Scientist: How does an antibody grip a surface where charged side chains, backbone groups and greasy patches lie side by side? The target is an HTH arsR-type domain-containing protein from Methanocorpusculaceae, and the binder is an Fv, numbered sequentially along each chain.

Target: MTEQIFKALGDATRLRIVALLMQRELCVCEVMDCLDLSQPNASRHLTILKNAGVLSGRKQAQWAYYKISETFPEELYQYLSKTAPEIPGYAAAIERLHNSTAAEKCGCTHEEKKS

Starting design: VH: EVQLVESGGGLVQPGGSLRLSCAASGFTYSTTESHWVRQAPGKGLEWVASINRGSGNTYYADSVKGRFTISADTSKNTAYLQMNSLRAEDTAVYYCARGDVINFFLMHYWGQGTLVTVSS VL: DIQMTQSPSSLSASVGDRVTITCRASQSISYSLAWYQQKPGKAPKLLIYSTSILQSGVPSRFSGSRSGTDFTLTISSLQPEDFATYYCQQTNSSPRTFGQGTKVEIK

Colleague: Burying a polar group costs it its water, so it needs a partner in return. All structures and outcomes here are a model's predictions, plausible but untested. Each design is compared with its parent, the best so far.

Scientist: Take heavy tyrosine 29 to serine, in CDR-H1. The tyrosine only grazes target Glu95.

Colleague: It comes out level in the prediction, so the parent stays. Ser29 has no steady contact, and heavy Phe104 loses a backbone hydrogen bond to target Gln23. The ring seems dispensable.

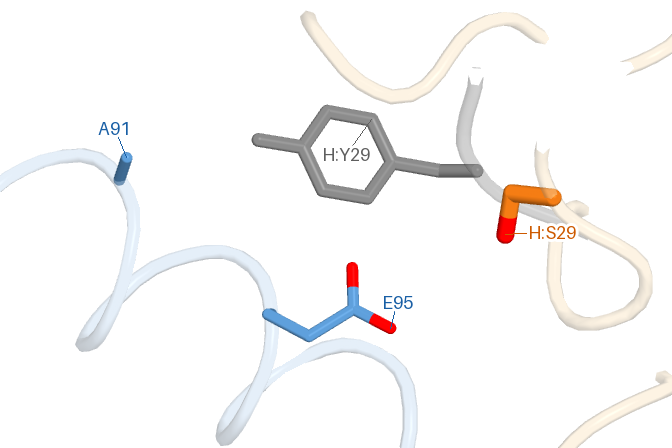
Heavy tyrosine 29 to serine near target Ala91 and Glu95, with the old side chain gray, the new orange and the target blue. Each close-up shows one of several predicted models, with close polar atoms joined by dashes; only those that persist from model to model count as bonds in the text.

Scientist: What about heavy phenylalanine 104 to tyrosine, light serine 30 to tryptophan and light isoleucine 53 to serine? Phe104 bonds through its backbone to target Gln23 and rests on Ile94 and His98, Ser30 hydrogen-bonds to target Ile68's backbone, and Ile53 meets target Gln78.

Colleague: That design falls far behind in the prediction. The model finds no reliable placement, so contacts cannot single out a cause.

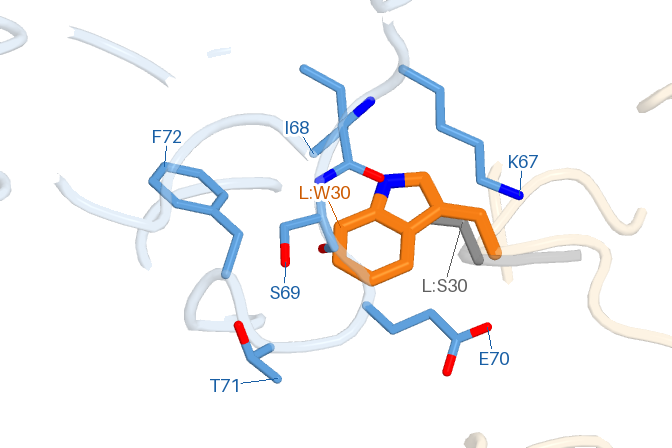
Light serine 30 to tryptophan, overlaid on the parent's pose, beside target Lys67 through Phe72.

Scientist: And heavy phenylalanine 105 to leucine, with light asparagine 92 to tyrosine and serine 94 to threonine? Respectively, they lie against target Gln23 and Arg24, brush Lys67, and touch Glu112.

Colleague: Far behind in the prediction too. The pose is uncertain, and the three effects cannot be separated.

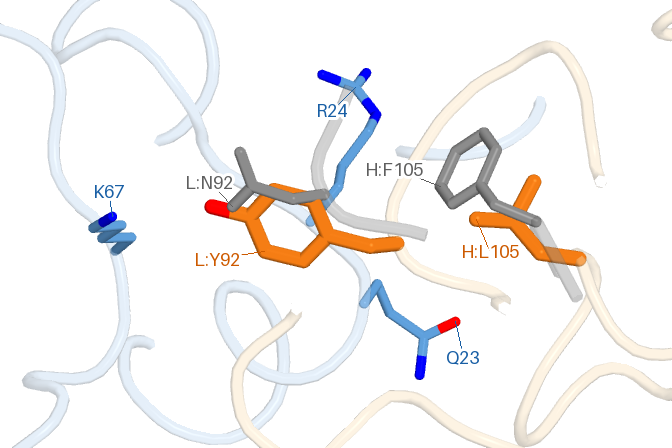
Heavy phenylalanine 105 to leucine and light asparagine 92 to tyrosine, with target Gln23, Arg24 and Lys67.

Scientist: How about light serine 30 to glycine alone, at that CDR-L1 bond to target Ile68?

Colleague: It comes out far behind in the prediction, with no trustworthy pose. Glycine removes the hydroxyl and loosens the loop, and either could matter.

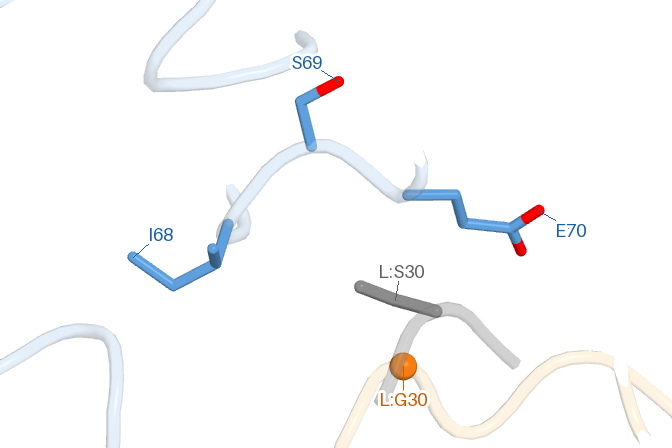
Light serine 30 to glycine, with target Ile68, Ser69 and Glu70.

Scientist: Next door is light tyrosine 31 to phenylalanine. Tyr31 hydrogen-bonds to the backbone of target Phe72 and Glu74, and leans on Glu74 and Tyr77.

Colleague: The prediction is about even, and the parent stands. Phe31 nestles among target Ile68, Phe72, Glu74 and Tyr77, so packing may offset the lost bonds.

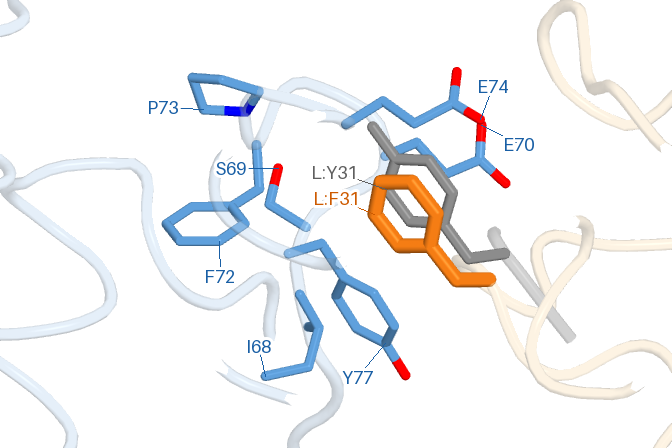
Light tyrosine 31 to phenylalanine among target Ile68, Phe72, Glu74 and Tyr77.

Scientist: What of heavy phenylalanine 104 to isoleucine, where CDR-H3 meets target Gln23, Ile94 and His98?

Colleague: This comes out ahead in the prediction and becomes the parent. Ile104 keeps the Gln23 bond but gives up the ring's packing. Heavy Thr32 and Arg53 gain backbone bonds to target His98, and heavy Asn103 bonds to target Met22's backbone. Perhaps a smaller side chain lets neighboring loops settle closer.

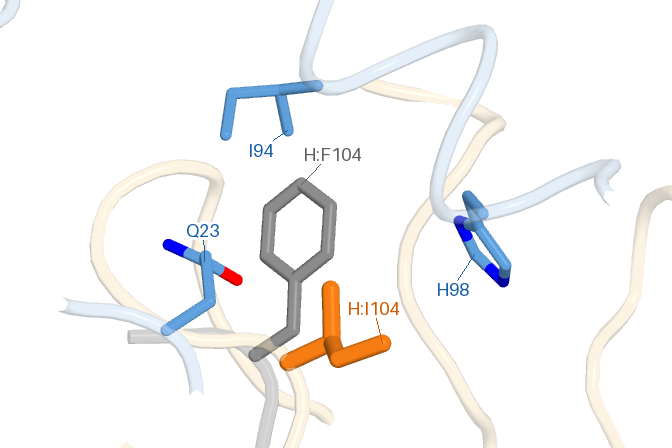
Heavy phenylalanine 104 to isoleucine, with target Gln23, Ile94 and His98.

Scientist: Then light asparagine 92 to leucine, in CDR-L3? Asn92 just skims target Arg24, Glu25 and Lys67.

Colleague: The prediction puts it far ahead, making it the new parent. Leu92 packs against Glu25 and Lys67 and forms a backbone-to-backbone hydrogen bond with Glu25. Charged side chains have hydrocarbon stems, which probably suit leucine. Heavy Ile104 now reaches target Ile94, although the Thr32 and Arg53 bonds disappear.

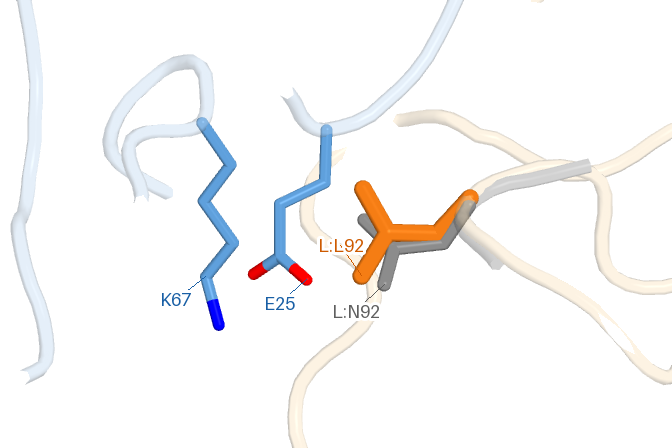
Light asparagine 92 to leucine, with target Glu25 and Lys67.

Scientist: Consider heavy serine 55 to glycine, heavy phenylalanine 105 to leucine and light serine 28 to arginine. Ser55 bonds to target His98's backbone and touches Asn99, Phe105 covers target Gln23, Arg24 and Leu97, and Ser28 bonds to target Lys67 and Glu70.

Colleague: Together they come out behind in the prediction. Arg28 gains a salt bridge to Glu70, but Gly55 loses its contacts, Leu105 misses Leu97, and heavy Gly54 and Asn103 lose hydrogen bonds. Those losses may outweigh the bridge.

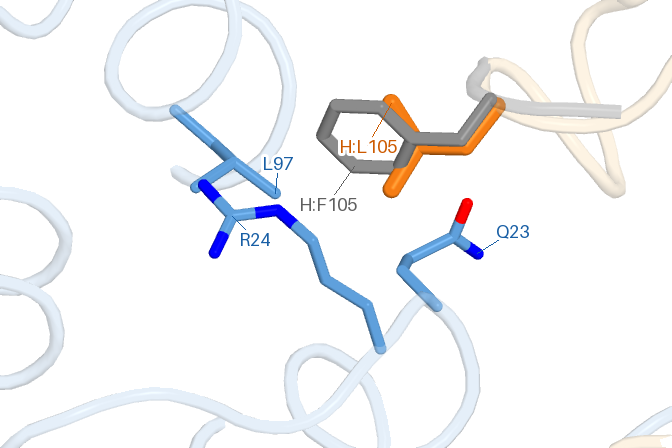
Heavy phenylalanine 105 to leucine, with target Gln23, Arg24 and Leu97.

Scientist: Light isoleucine 53 to asparagine? That CDR-L2 residue rests on target Gln78.

Colleague: Level in the prediction, and not kept. Asn53 hydrogen-bonds to target Ser81 instead, apparently a fair trade along this polar helix.

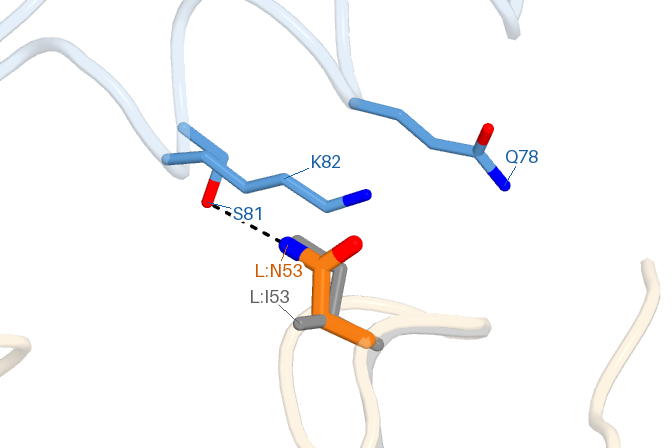
Light isoleucine 53 to asparagine, with target Gln78, Ser81 and Lys82.

Scientist: How does light serine 30 to leucine fare, at the hydrogen bond to target Ile68?

Colleague: It lands far behind in the prediction. Leu30 packs against target Ile68 and Glu70, but the antibody shifts, and heavy Thr31, Asn52 and Gly54 lose contacts with target His98. Since glycine also fares badly, this spot probably needs a small hydrogen-bonding side chain.

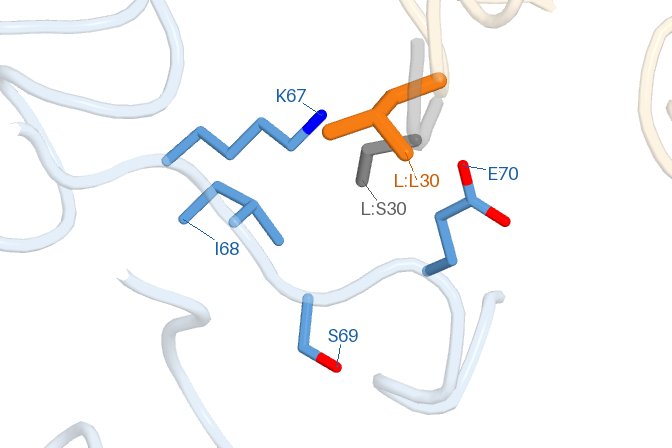
Light serine 30 to leucine, beside target Lys67 through Glu70.

Scientist: And heavy tyrosine 59 to arginine, in CDR-H2? The ring lies against target Glu111.

Colleague: The prediction hardly moves, so the parent remains. Despite its opposite charge, Arg59 only brushes Glu111, which suggests this contact near the target's tail matters little.

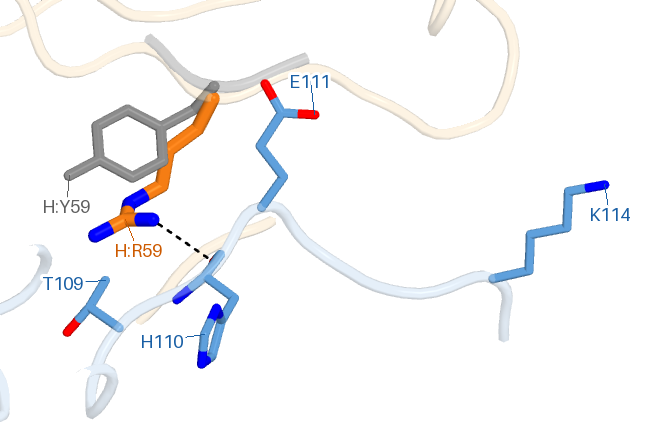
Heavy tyrosine 59 to arginine, with target Thr109, His110, Glu111 and Lys114.

Scientist: Now heavy phenylalanine 105 to tyrosine, light isoleucine 53 to leucine and light serine 93 to arginine. Phe105 spans target Gln23, Arg24 and Leu97, Ile53 touches target Gln78, and Ser93 grazes target Glu25.

Colleague: The trio comes out ahead in the prediction, and all three carry forward. Tyr105 keeps its packing and adds a hydrogen bond to Arg24. Leu53 reaches target Lys82 as well as Gln78. Arg93 forms a salt bridge with Glu25, though close to the like-charged target Arg58. Any of them could contribute.

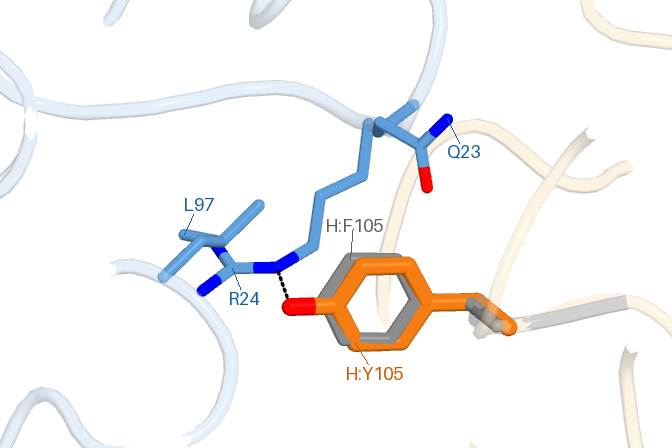
Heavy phenylalanine 105 to tyrosine, with target Gln23, Arg24 and Leu97.

Scientist: What about heavy threonine 32 to alanine, heavy asparagine 52 to glycine and light serine 50 to valine? Thr32 skims target His98, Asn52 packs against His98 and bonds to its backbone, and Ser50 meets target Tyr77.

Colleague: They come out behind in the prediction. Ala32 and Val50 keep similar contacts, but Gly52 has no steady partner, and heavy Gly54, Ile104 and Tyr105 each lose a contact. A looser hold around His98 is a plausible cause, though no mutation is isolated.

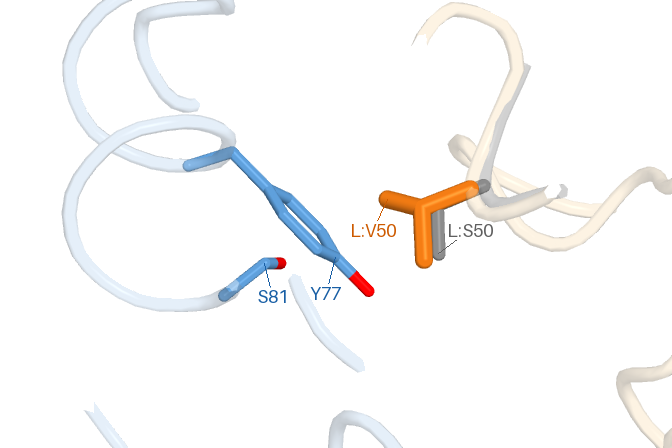
Light serine 50 to valine, with target Tyr77 and Ser81.

Scientist: Light arginine 93 to asparagine, between target Glu25 and Arg58?

Colleague: A tie in the prediction, so Arg93 stays. Asn93 hydrogen-bonds to Glu25 and packs against it, without the repulsion from Arg58. A neutral partner seems sufficient.

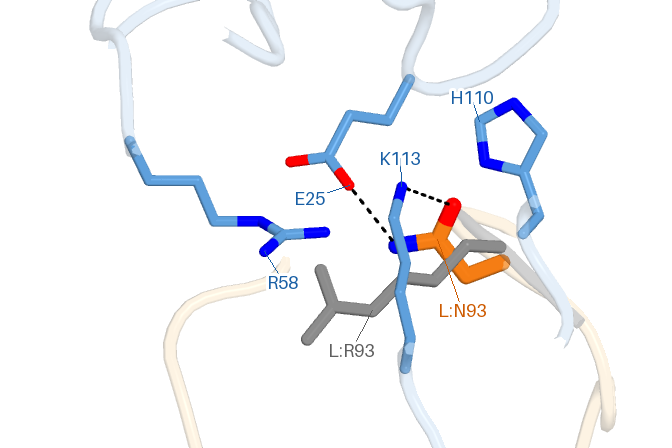
Light arginine 93 to asparagine, with target Glu25, Arg58, His110 and Lys113.

Scientist: And heavy tyrosine 105 to aspartate? The tyrosine covers target Gln23, Arg24 and Leu97 and bonds to Arg24.

Colleague: That comes out far behind in the prediction. Asp105 forms a salt bridge with Arg24 but abandons Gln23 and Leu97, while heavy Ser55 and Asn103 lose their bonds to the target backbone. Charge apparently cannot replace the ring's broad surface.

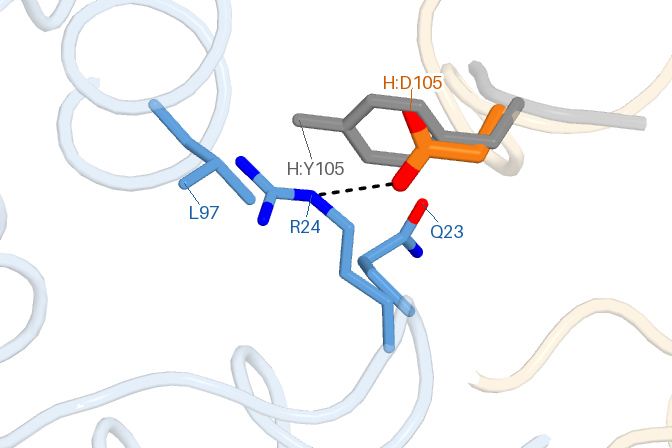
Heavy tyrosine 105 to aspartate, with target Gln23, Arg24 and Leu97.

Scientist: Take heavy serine 30 to histidine, with light arginine 93 to alanine and proline 95 to arginine. Ser30 brushes target His98, Arg93 pairs with target Glu25, and Pro95 grazes target Glu112.

Colleague: The prediction places this behind. Arg95 forms a salt bridge with target Glu111, but His30 and Ala93 make no lasting contact. Losing Glu25's partner, or the proline's rigidity, might explain it.

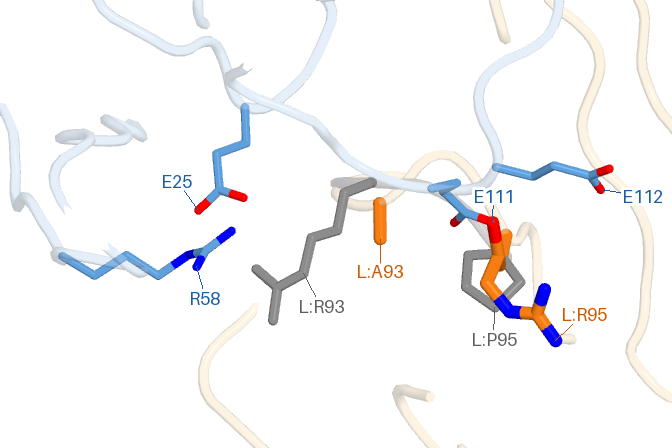
Light arginine 93 to alanine and proline 95 to arginine, with target Glu25, Arg58, Glu111 and Glu112.

Scientist: What of heavy glycine 54 to alanine, tyrosine 59 to aspartate and tyrosine 105 to phenylalanine? Gly54's backbone bonds to target His98, Tyr59 skims target Glu111, and Tyr105 has its packing and Arg24 bond.

Colleague: This comes out behind in the prediction. Ala54 touches target Asn99 instead, Asp59 has no steady contact, and Phe105 packs without the hydrogen bond. Heavy Ser55 and Asn103 also lose bonds, so the cost may be shared.

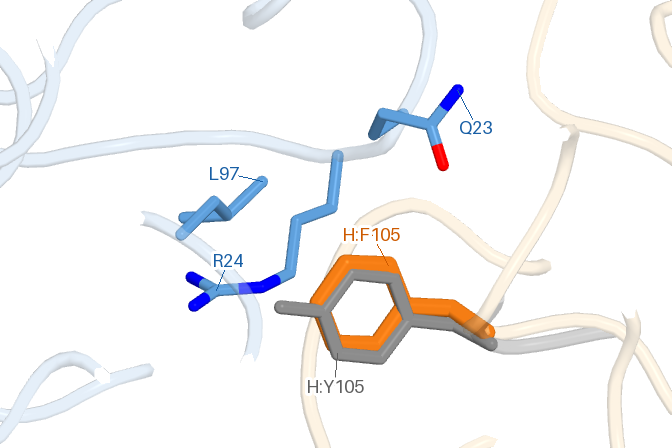
Heavy tyrosine 105 to phenylalanine, with target Gln23, Arg24 and Leu97.

Scientist: Which design is best overall?

Colleague: The parent carrying heavy Ile104 and Tyr105 with light Leu53, Leu92 and Arg93. It comes out far ahead of the start in the prediction, with a confidently modelled interface.

Final design: VH: EVQLVESGGGLVQPGGSLRLSCAASGFTYSTTESHWVRQAPGKGLEWVASINRGSGNTYYADSVKGRFTISADTSKNTAYLQMNSLRAEDTAVYYCARGDVINIYLMHYWGQGTLVTVSS VL: DIQMTQSPSSLSASVGDRVTITCRASQSISYSLAWYQQKPGKAPKLLIYSTSLLQSGVPSRFSGSRSGTDFTLTISSLQPEDFATYYCQQTLRSPRTFGQGTKVEIK

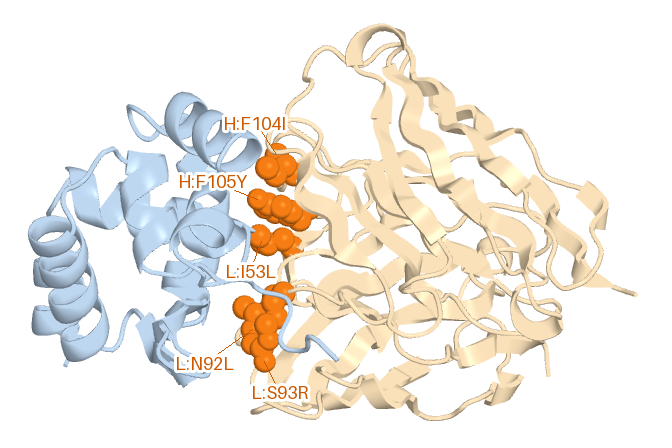
The final complex, target pale blue and binder pale orange, with side chains changed from the start as orange spheres.

Scientist: So what does this target want?

Colleague: The predictions favor backbone hydrogen bonds supported by close packing. On the light chain, that means a small hydroxyl at 30 for target Ile68, leucine at 92 against target Glu25 and Lys67, and probably a polar partner for Glu25 at 93. Either tyrosine or phenylalanine serves at light 31, and light 53 is tolerant.

On the heavy chain, they favor isoleucine at 104, an aromatic ring at 105 across target Gln23, Arg24 and Leu97, and keeping Asn52, Gly54 and Ser55 around target His98, though those three change only alongside other mutations. Avoid glycine or bulk at light 30, and avoid trading packing or backbone bonds for a salt bridge.